# Fitting an antibody Fv to a helix-turn-helix domain

A surface built from short helices and loops poses a mixed chemical problem. Nonpolar side chains favor burial, while charged groups and backbone amides need new partners when water is displaced. An antibody must meet these demands together, with loops that can reach only so far. The target here is an HTH cro/C1-type domain-containing protein from Clostridia, possibly just one domain of it.

Target sequence: MKNRIAEYRKKAGMSQDQLSKKIGISRPYLSDIERGIKIPGAIIVKKICNILKTNFEALFFTEDVHYSEHILLKTAGRER

Starting Fv: VH: QVQLQQSGTELKKPGASVKISCKATGYTFTNVSYEWIKQRPGHGLEWIGEILLKDGETNYNENFKGKATFTANTSSNTVYMQLSSLTSEDSAVYYCARLDIPDDSNYWGQGTLVTVSA VL: DIVMTQSQKFMSTSVGDRVSVTCKASQNVFIFLAWYQEKPGQSPKTLIYSTSKRHSGVPDRFTGSASGTDFTLTITNVQSEDLAEYFCQQRLELPYTFGGGTKLEIK

Structure prediction before any mutation:
């Protein structure tokens, strides 16, 4: 799940260690979230938004699951 | 392996209070949330609210503020919901559910029937 | 409050069939949607969370998908034990509201 958490974290002057401690999760798990490997639950997302003083739409390049995912799959399928 | 055992059926009169327990057995993480859900025939499912065990934070559905109050006893792995000023509209099956933070996956208790009648 | 609508209250199918249960959110809930199964005489069980992730022990014949605010639980190779009521729930904003449910009957 693509997101801008790392971008907003760095703008706030925070390390992964600092943010993960404030959220109450492990640093490796935060790293997986930032890289889009893991999908965080709603409680974790709300904490991230509150700490980084932003909202879900700003952090997550949330695309229409069918429309946006379909477009992304077409683009990815043409990568060589 | 987490199992949630709720307290038994409650028969109450209008104006009374009731306290429902939800005990977790098996492995228990401290970074969890407990949620409460009301089910009445013909009215579907209503989310009542949650209690986060790590810091005791509670969040209530506005419709249940003043009706429901959550507490926890961490030494016994038990959470409670108290319903006050009971009316016939409070007659329902009440579920607790446990969410392991950081994901949205949860486990449900067996439910507690509360009947309010004169 | 976000309203979750399951327009199909009842569905009938046969063992081996493919069936889709739908749920519509009144506003964008992104990925934060869960599906629950309530079999007769039993408490609800979590089937799907985060739109498409199967809960532990859920067979892979249950799949979740979405298009915008339209969410779908698809059951392939329907089994007799799939006789249940299916509920969606949005988990983005408090209160975490449920759909009205869809009762699946197996012929």
């Amino acid at each position: 799940m693509k997101n801008r958490i790392a971008e907003y974290r760095k703008k706030a002057g925070m390390s992964q260690d600092q943010l993960s401690k404030k959220i109450g999760i492990s640093r490796p798990y935060l790293s997986d979230i930032e890289r889009g490997i893991k999908i965080p639950g709603a409680i974790i997302v709300k904490k991230i938004c509150n700490i980084l003083k932003t909202n879900f739409e700003a952090l997550f390049f949330t695309e229409d699951v069918h429309y946006s995912e379909h477009i992304l799959l077409k683009t990815a399928g043409r990568e060589r | 392996q987490v199992q949630l055992q709720q307290s038994g059926t409650e028969l109450k009169k209008p104006g009374a209070s009731v306290k429902i327990s939800c005990k977790a057995t098996g492995y228990t993480f401290t970074n969890v949330s407990y949620e409460w859900i009301k089910q009445r025939p013909g009215h579907g499912l209503e989310w009542i609210g949650e209690i986060l065990l790590k810091d005791g934070e509670t969040n209530y559905n506005e419709n249940f503020k003043g009706k429901a109050t959550f507490t926890a006893n961490t030494s016994s792995n038990t959470v409670y919901m108290q319903l006050s000023s009971l009316t016939s509209e409070d007659s329902a099956v009440y579920y607790c559910a446990r969410l392991d933070i950081p994901d949205d996956s949860n486990y449900w208790g067996q439910g507690t029937l509360v009947t309010v009648s004169a | 409050d976000i309203v979750m609508t399951q327009s199909q209250k009842f569905m009938s199918t046969s063992v081996g069939d493919r069936v889709s249960v739908t749920c519509k959110a009144s506003q964008n809930v992104f990925i934060f949607l869960a599906w629950y199964q309530e079999k007769p005489g039993q408490s609800p069980k979590t089937l799907i969370y985060s739109t498409s992730k199967r809960h532990s022990g859920v067979p892979d014949r249950f799949t979740g998908s979405a298009s915008g605010t339209d969410f779908t639980l698809t059951i392939t190779n329907v089994q007799s034990e799939d006789l249940a009521e299916y509920f969606c729930q949005q988990r983005l904003e408090l209160p975490y509201t449920f759909g009205g449910g869809t009762k699946l009957e197996i012929k």

Every structure and every gain or loss in binding below is a computed prediction, unconfirmed by experiment. Residues are numbered sequentially along each chain, not by an antibody scheme. Binder residues are marked VH or VL, and all others belong to the target. Each round mutates the running best, initially the starting Fv, which the prediction cannot place reliably on the target.

## Round 1

What follows from VH I101M in CDR-H3 and VL F30N in CDR-L1?

The pair is predicted to be harmful. Methionine is more flexible than isoleucine, and asparagine replaces an aromatic ring with a small amide. Neither design has a dependable binding position, so contacts cannot explain the difference.

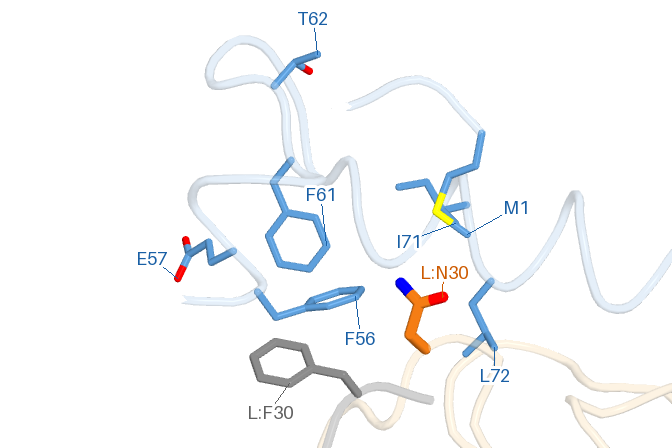
VL F30N near target Phe56, Glu57 and Phe61, with the old side chain gray, the new one orange and target residues blue. These views use one predicted model apiece and draw its polar contacts as dashes; the text goes by what most predictions agree on, which may be fewer bonds.

## Round 2

How does the Fv fare with VH S33K in CDR-H1 and VL Y96G in CDR-L3?

It comes out behind in the prediction. One mutation adds a long, positive side chain and the other removes a ring entirely. Placement on the target stays uncertain, leaving the cause open.

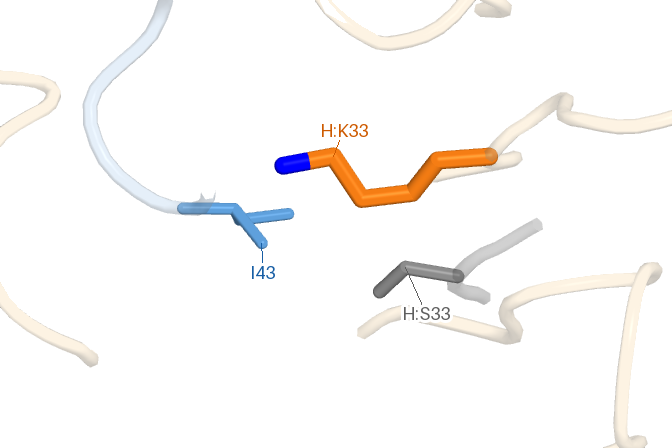
VH S33K beside target Ile43.

## Round 3

What about VH I101S together with VL F30W?

This variant is predicted to bind more weakly. It puts a small polar group in CDR-H3 and a larger ring in CDR-L1, again with no trustworthy interface to interpret. The starting Fv remains the running best.

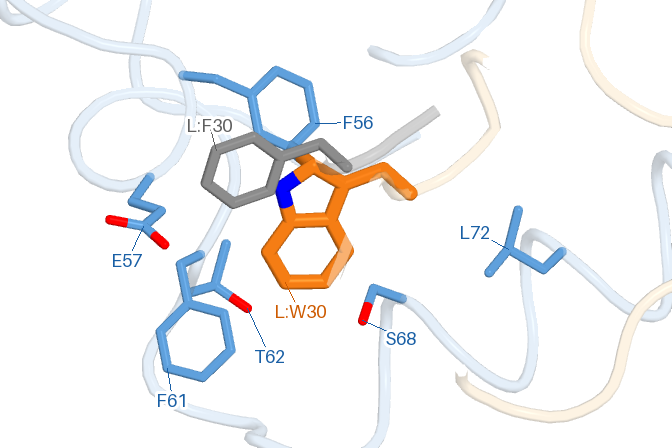
VL F30W near target Phe56, Glu57 and Phe61.

## Round 4

What happens when VL F30H is combined with VL R91L in CDR-L3?

The variant comes out far ahead in the prediction and becomes the running best. A credible pose now appears, with VL His30 resting against target Phe56 and VL Leu91 just grazing target Ala42.

Histidine keeps a flat ring for meeting Phe56 while being smaller and more polar than phenylalanine. Leucine removes a long, charged side chain near a nonpolar residue, which plausibly makes burial cheaper. Neither mutation can be credited alone.

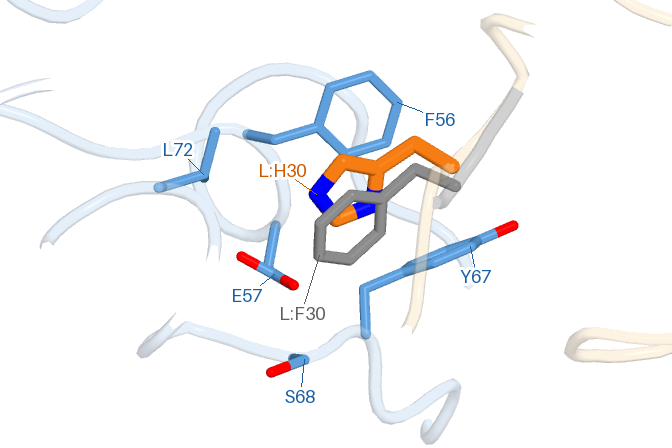
VL F30H near target Phe56 and Glu57, with the old binder overlaid on the new pose.

## Round 5

What is the effect of VH D103T in CDR-H3 with VL H30Y?

The predicted effect is harmful, and the running best stands. VL Tyr30 keeps the contact with Phe56 and also leans on Glu57, forming a hydrogen bond to it. VH Thr103 skims Tyr29, Ile39 and Gly41 as the aspartate does, but no longer reaches Pro40. The pose shifts, so the added bond may come at the expense of overall fit.

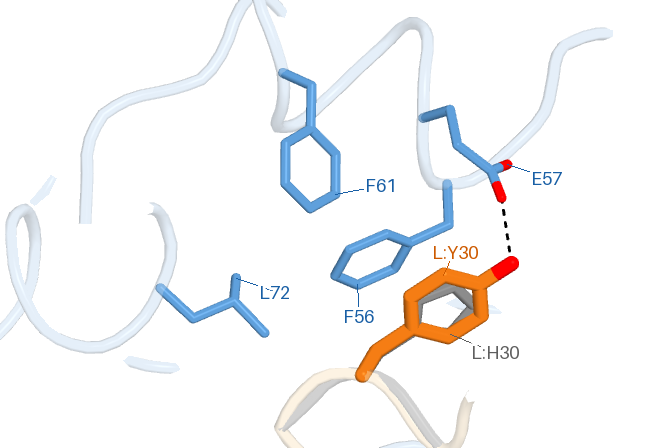
VL H30Y near target Phe56 and Glu57, with the old binder overlaid on the new pose.

## Round 6

Where do the neighboring CDR-L3 mutations VL E93D and VL L94P lead?

They are predicted to be very helpful, and both are carried forward. Neither original residue has a lasting target contact. Now VL Asp93 forms a salt bridge with target Lys46, and VL Pro94 brushes the same lysine.

Glutamate and aspartate carry the same charge, so the gain probably concerns geometry. The shorter side chain may position its carboxylate better, while proline may stiffen the loop that presents it.

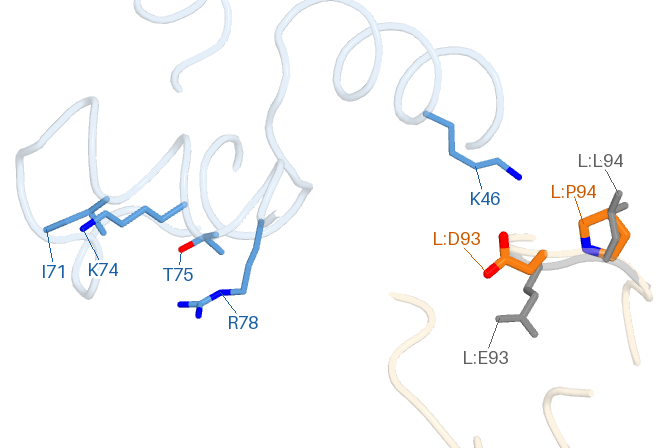
VL E93D and VL L94P near target Lys46.

## Round 7

Each of VH I101T and VL F32Y, the latter in CDR-L1, introduces a hydroxyl group. What is the result?

Predicted binding is much weaker, and the pair is dropped. Locally, little seems lost. VH Thr101 still lies against Ile43 and Ile44. VL Tyr32 retains the phenylalanine's contacts with Gly41, Ala42, Val45 and Phe56, and adds a hydrogen bond to the Pro40 backbone.

The pose moves, however. VH Ser33 and VH Leu99 gain contact with Ile43, and VH Glu50 pairs with Lys46. Meanwhile VH Pro102 loses its backbone hydrogen bond to Tyr29, VL Ile31 leaves Met1, and VL Lys53 leaves Ile39. One reading is that hydroxyls sit poorly on this largely nonpolar patch, and the new contacts cannot repay the rearrangement.

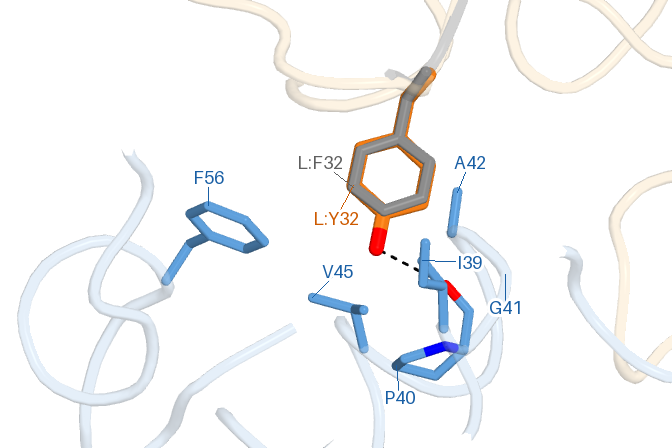
VL F32Y among target Pro40, Gly41, Ala42, Val45 and Phe56, with the old binder overlaid on the new pose.

## Round 8

How do VL I31V in CDR-L1 and VL S50M in CDR-L2 affect the design?

It falls far behind in the prediction. In the running best, VL Ile31 sits against Met1 and VL Ser50 lightly meets Ile39, but the variant can no longer be placed reliably. Valine may fall short of Met1, or methionine may crowd Ile39. Both mutations are discarded.

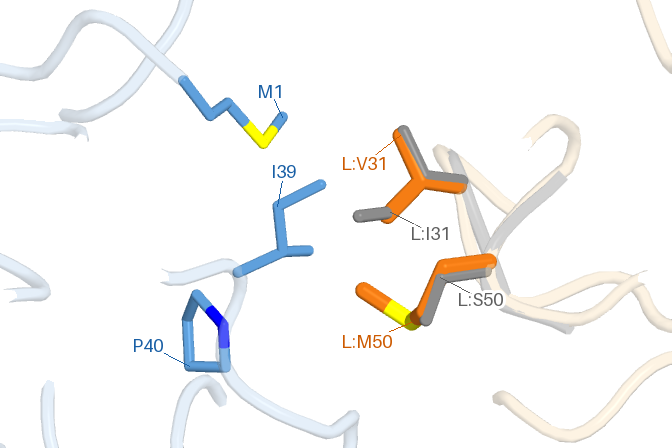
VL I31V and VL S50M near target Met1, Ile39 and Pro40, with the variant overlaid on the earlier design's pose.

## Round 9

What comes of changing CDR-H3 with VH P102E and VH D103W?

The combination is predicted to be very harmful and is not kept. VH Pro102 lies against Tyr29, and its backbone hydrogen-bonds to that residue and to the Gly41 backbone. Glutamate preserves the Tyr29 interactions and reaches Ile25, but loses the Gly41 bond. VH Trp103 only skims Tyr29 and Lys38, giving up the aspartate's light contact with Ile39, Pro40 and Gly41.

The pose shifts, and VH Asp104 loses its hydrogen bond to the Ala42 backbone. Removing proline's restraint while adding bulk next door probably disturbs how the loop meets the target's main chain.

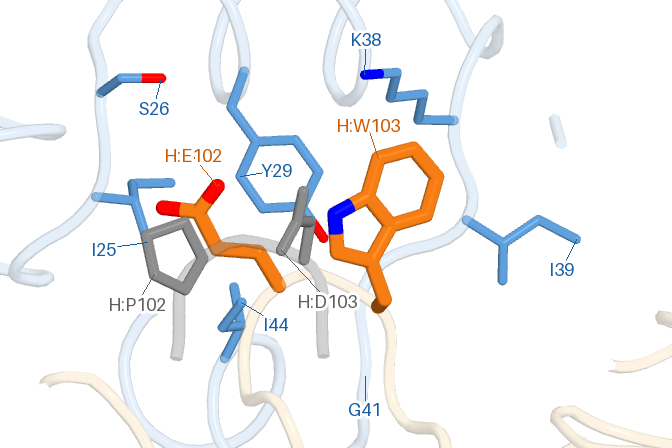
VH P102E and VH D103W near target Ile25, Tyr29, Lys38 and Gly41.

## Round 10

What do VL K53T and VL H55F, both in CDR-L2, do to predicted binding?

The variant is predicted to bind more tightly and takes over as the running best. VL Lys53 lies against Ile39, whereas threonine only just reaches it. VL position 55 has no persistent target contact as either residue.

The contacts do not explain this gain. Removing a positive charge beside a nonpolar residue could help, as could phenylalanine supporting the Fv's own structure.

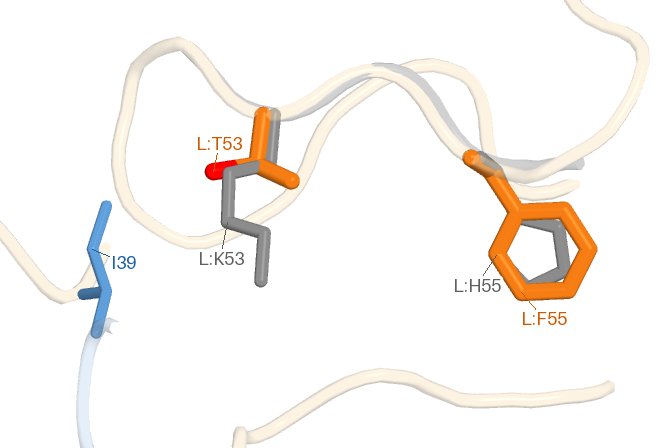
VL K53T and VL H55F, shown with target Ile39.

## Round 11

How does VH Y34I in CDR-H1 perform alongside VH P102D?

The pair comes out behind in the prediction and is set aside. VH position 34 stays clear of the target. VH Asp102 reproduces the proline's contact with Tyr29 and its backbone hydrogen bonds to Tyr29 and Gly41, so those bonds do not strictly require proline.

Next door, though, VH Ile101 loses contact with Ile44. Either mutation could be altering the loop's shape enough to loosen this nonpolar fit.

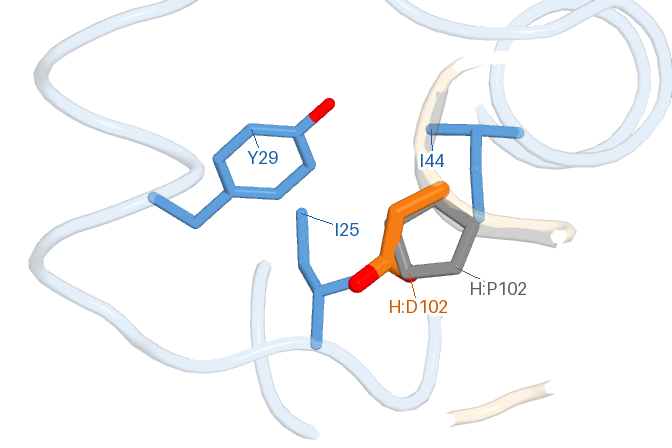
VH P102D near target Ile25, Tyr29 and Ile44.

## Round 12

What happens when CDR-L3 receives opposite charges through VL L92D and VL Y96R?

The change is predicted to be harmless but no real help, so the running best stays. VL position 92 hydrogen-bonds to Lys46 through its backbone, which aspartate can do as well as leucine. VL Arg96 grazes Ile43, where the tyrosine has no lasting contact. VL His30 also gains a hydrogen bond to Glu57, and VL Ile31 reaches Leu73. These additions bring no net benefit, perhaps because the new charges are costly to take out of water.

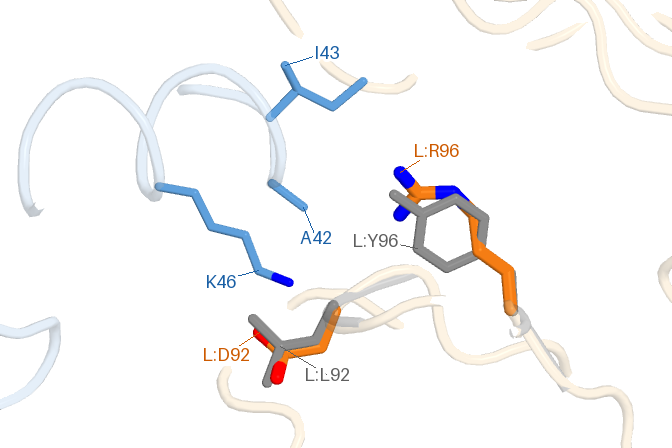
VL L92D and VL Y96R near target Ala42, Ile43 and Lys46, with the old binder overlaid on the new pose.

## Round 13

What if VH P102D is paired with VH D100E, also in CDR-H3?

This version is predicted to bind far more weakly and is discarded. VH position 100 makes no sustained target contact with either acid. VH Asp102 still rests on Tyr29, but the pose shifts and its backbone hydrogen bonds to Tyr29 and Gly41 disappear.

Those bonds survive P102D in round 11. The contrast suggests that VH Asp100 helps shape the loop, at least when the proline is absent.

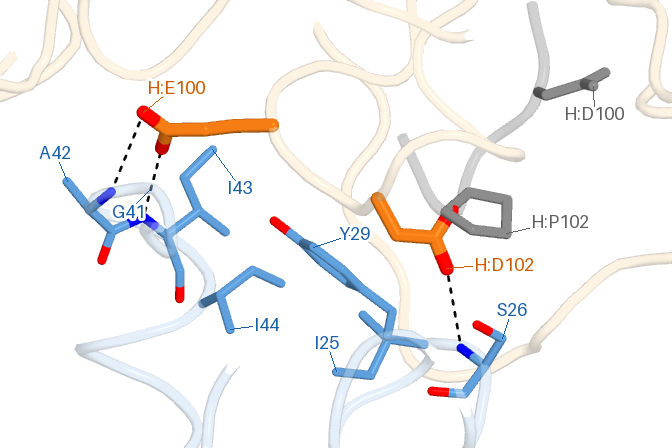
VH P102D and VH D100E near target Tyr29, Gly41 and Ile44.

## Round 14

How does the design respond to VL L91R, which restores the starting residue, with VL Y96D?

It lands far behind in the prediction, leaving the running best unchanged. VL Arg91 presses more fully against Ala42 than leucine does, and VL Asp96 forms a salt bridge with Lys46. These contacts belong to a different pose, however. The result fits the idea from round 4 that arginine is awkward here, although the change at VL position 96 may also be responsible.

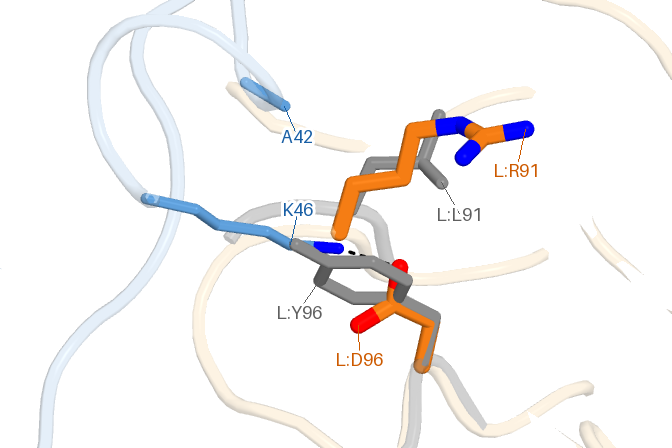
VL L91R and VL Y96D near target Ala42 and Lys46, with the old binder overlaid on the new pose.

## Round 15

What do VH I101K and VH D103T produce together?

The prediction finds them very harmful, and neither is kept. VH Lys101 holds on to Ile43 but loses Ile44, VH Thr103 again misses Pro40, and the pose shifts. A flexible, charged side chain is probably a poor substitute for a branched hydrocarbon against these isoleucines. The pair also makes CDR-H3 less negative, which may disfavor a target rich in lysine and arginine.

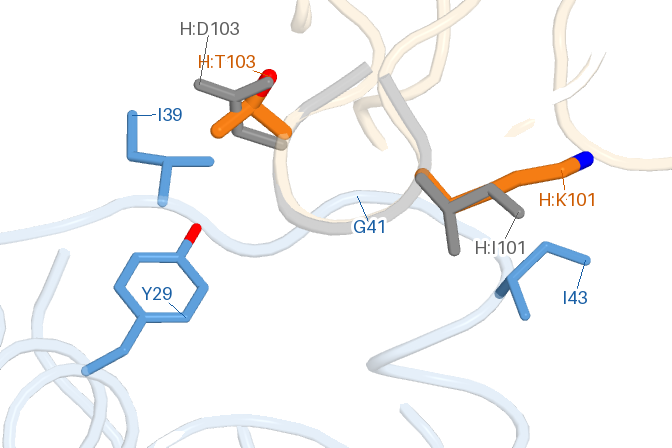
VH I101K and VH D103T near target Tyr29, Ile39, Gly41 and Ile43, with the old binder overlaid on the new pose.

## Round 16

What is the outcome of VH D104S in CDR-H3 with VL H30F, a return to the starting residue?

Much weaker binding is predicted, so the running best holds. VH Ser104 keeps the hydrogen bond to the Ala42 backbone but loses the aspartate's contact with Gly41. VL Phe30 touches Glu57 as well as Phe56.

A carboxylate may suit the exposed backbone amides at the start of this helix better than a hydroxyl does. Histidine may also be a better neighbor for Glu57 than a nonpolar ring. The round cannot separate these possibilities.

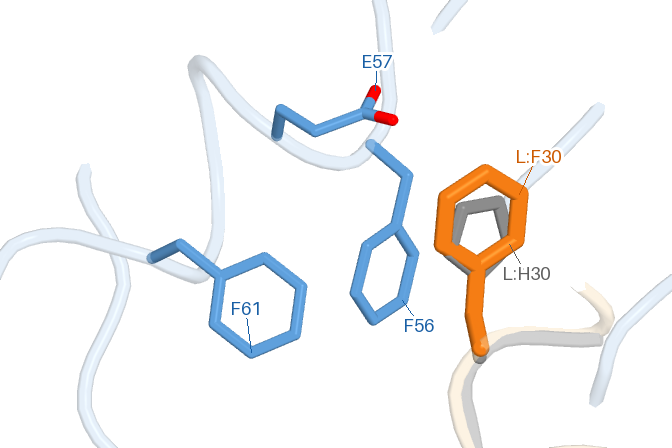
VH D104S's partner mutation, VL H30F, near target Phe56, Glu57 and Phe61.

## What this target favors

The best design overall is the one from round 10. It carries VL F30H, K53T, H55F, R91L, E93D and L94P with VH unchanged, and comes out far ahead of the start, with a confidently predicted interface.

Final Fv: VH: QVQLQQSGTELKKPGASVKISCKATGYTFTNVSYEWIKQRPGHGLEWIGEILLKDGETNYNENFKGKATFTANTSSNTVYMQLSSLTSEDSAVYYCARLDIPDDSNYWGQGTLVTVSA VL: DIVMTQSQKFMSTSVGDRVSVTCKASQNVHIFLAWYQEKPGQSPKTLIYSTSTRFSGVPDRFTGSASGTDFTLTITNVQSEDLAEYFCQQLLDPPYTFGGGTKLEIK

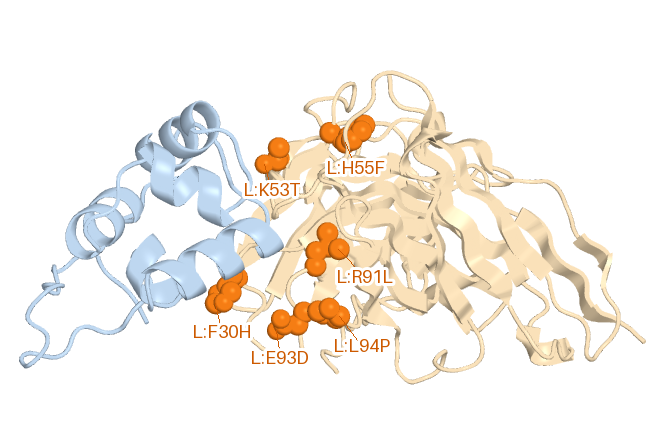
The whole final complex, with the target pale blue, the binder pale orange and side chains that differ from the start as orange spheres.

Because mutations come in pairs, preferences at single positions are inferences. On the heavy chain, the predictions favor keeping CDR-H3 intact: branched, nonpolar VH Ile101 against Ile43 and Ile44, rigid VH Pro102 presenting its backbone to Tyr29 and Gly41, and acidic VH Asp104 at the Ala42 backbone. VH Asn31 adds a hydrogen bond to the Gly24 backbone.

On the light chain, they favor a nonpolar ring at VL Phe32 over Gly41, Ala42, Val45 and Phe56, a compact polar ring at VL His30 beside Phe56, and aliphatic VL Ile31 against Met1. Target Lys46 is met by the backbone of VL position 92 and a short acid at VL Asp93, next to VL Pro94. Uncharged residues are preferred at VL positions 53 and 91.

The predictions argue against polar or charged replacements on the nonpolar patch, against replacing VH Pro102, and against added bulk at VL position 50 or VH position 103. They also discourage chasing an extra hydrogen bond or salt bridge when it moves the binder out of its established pose.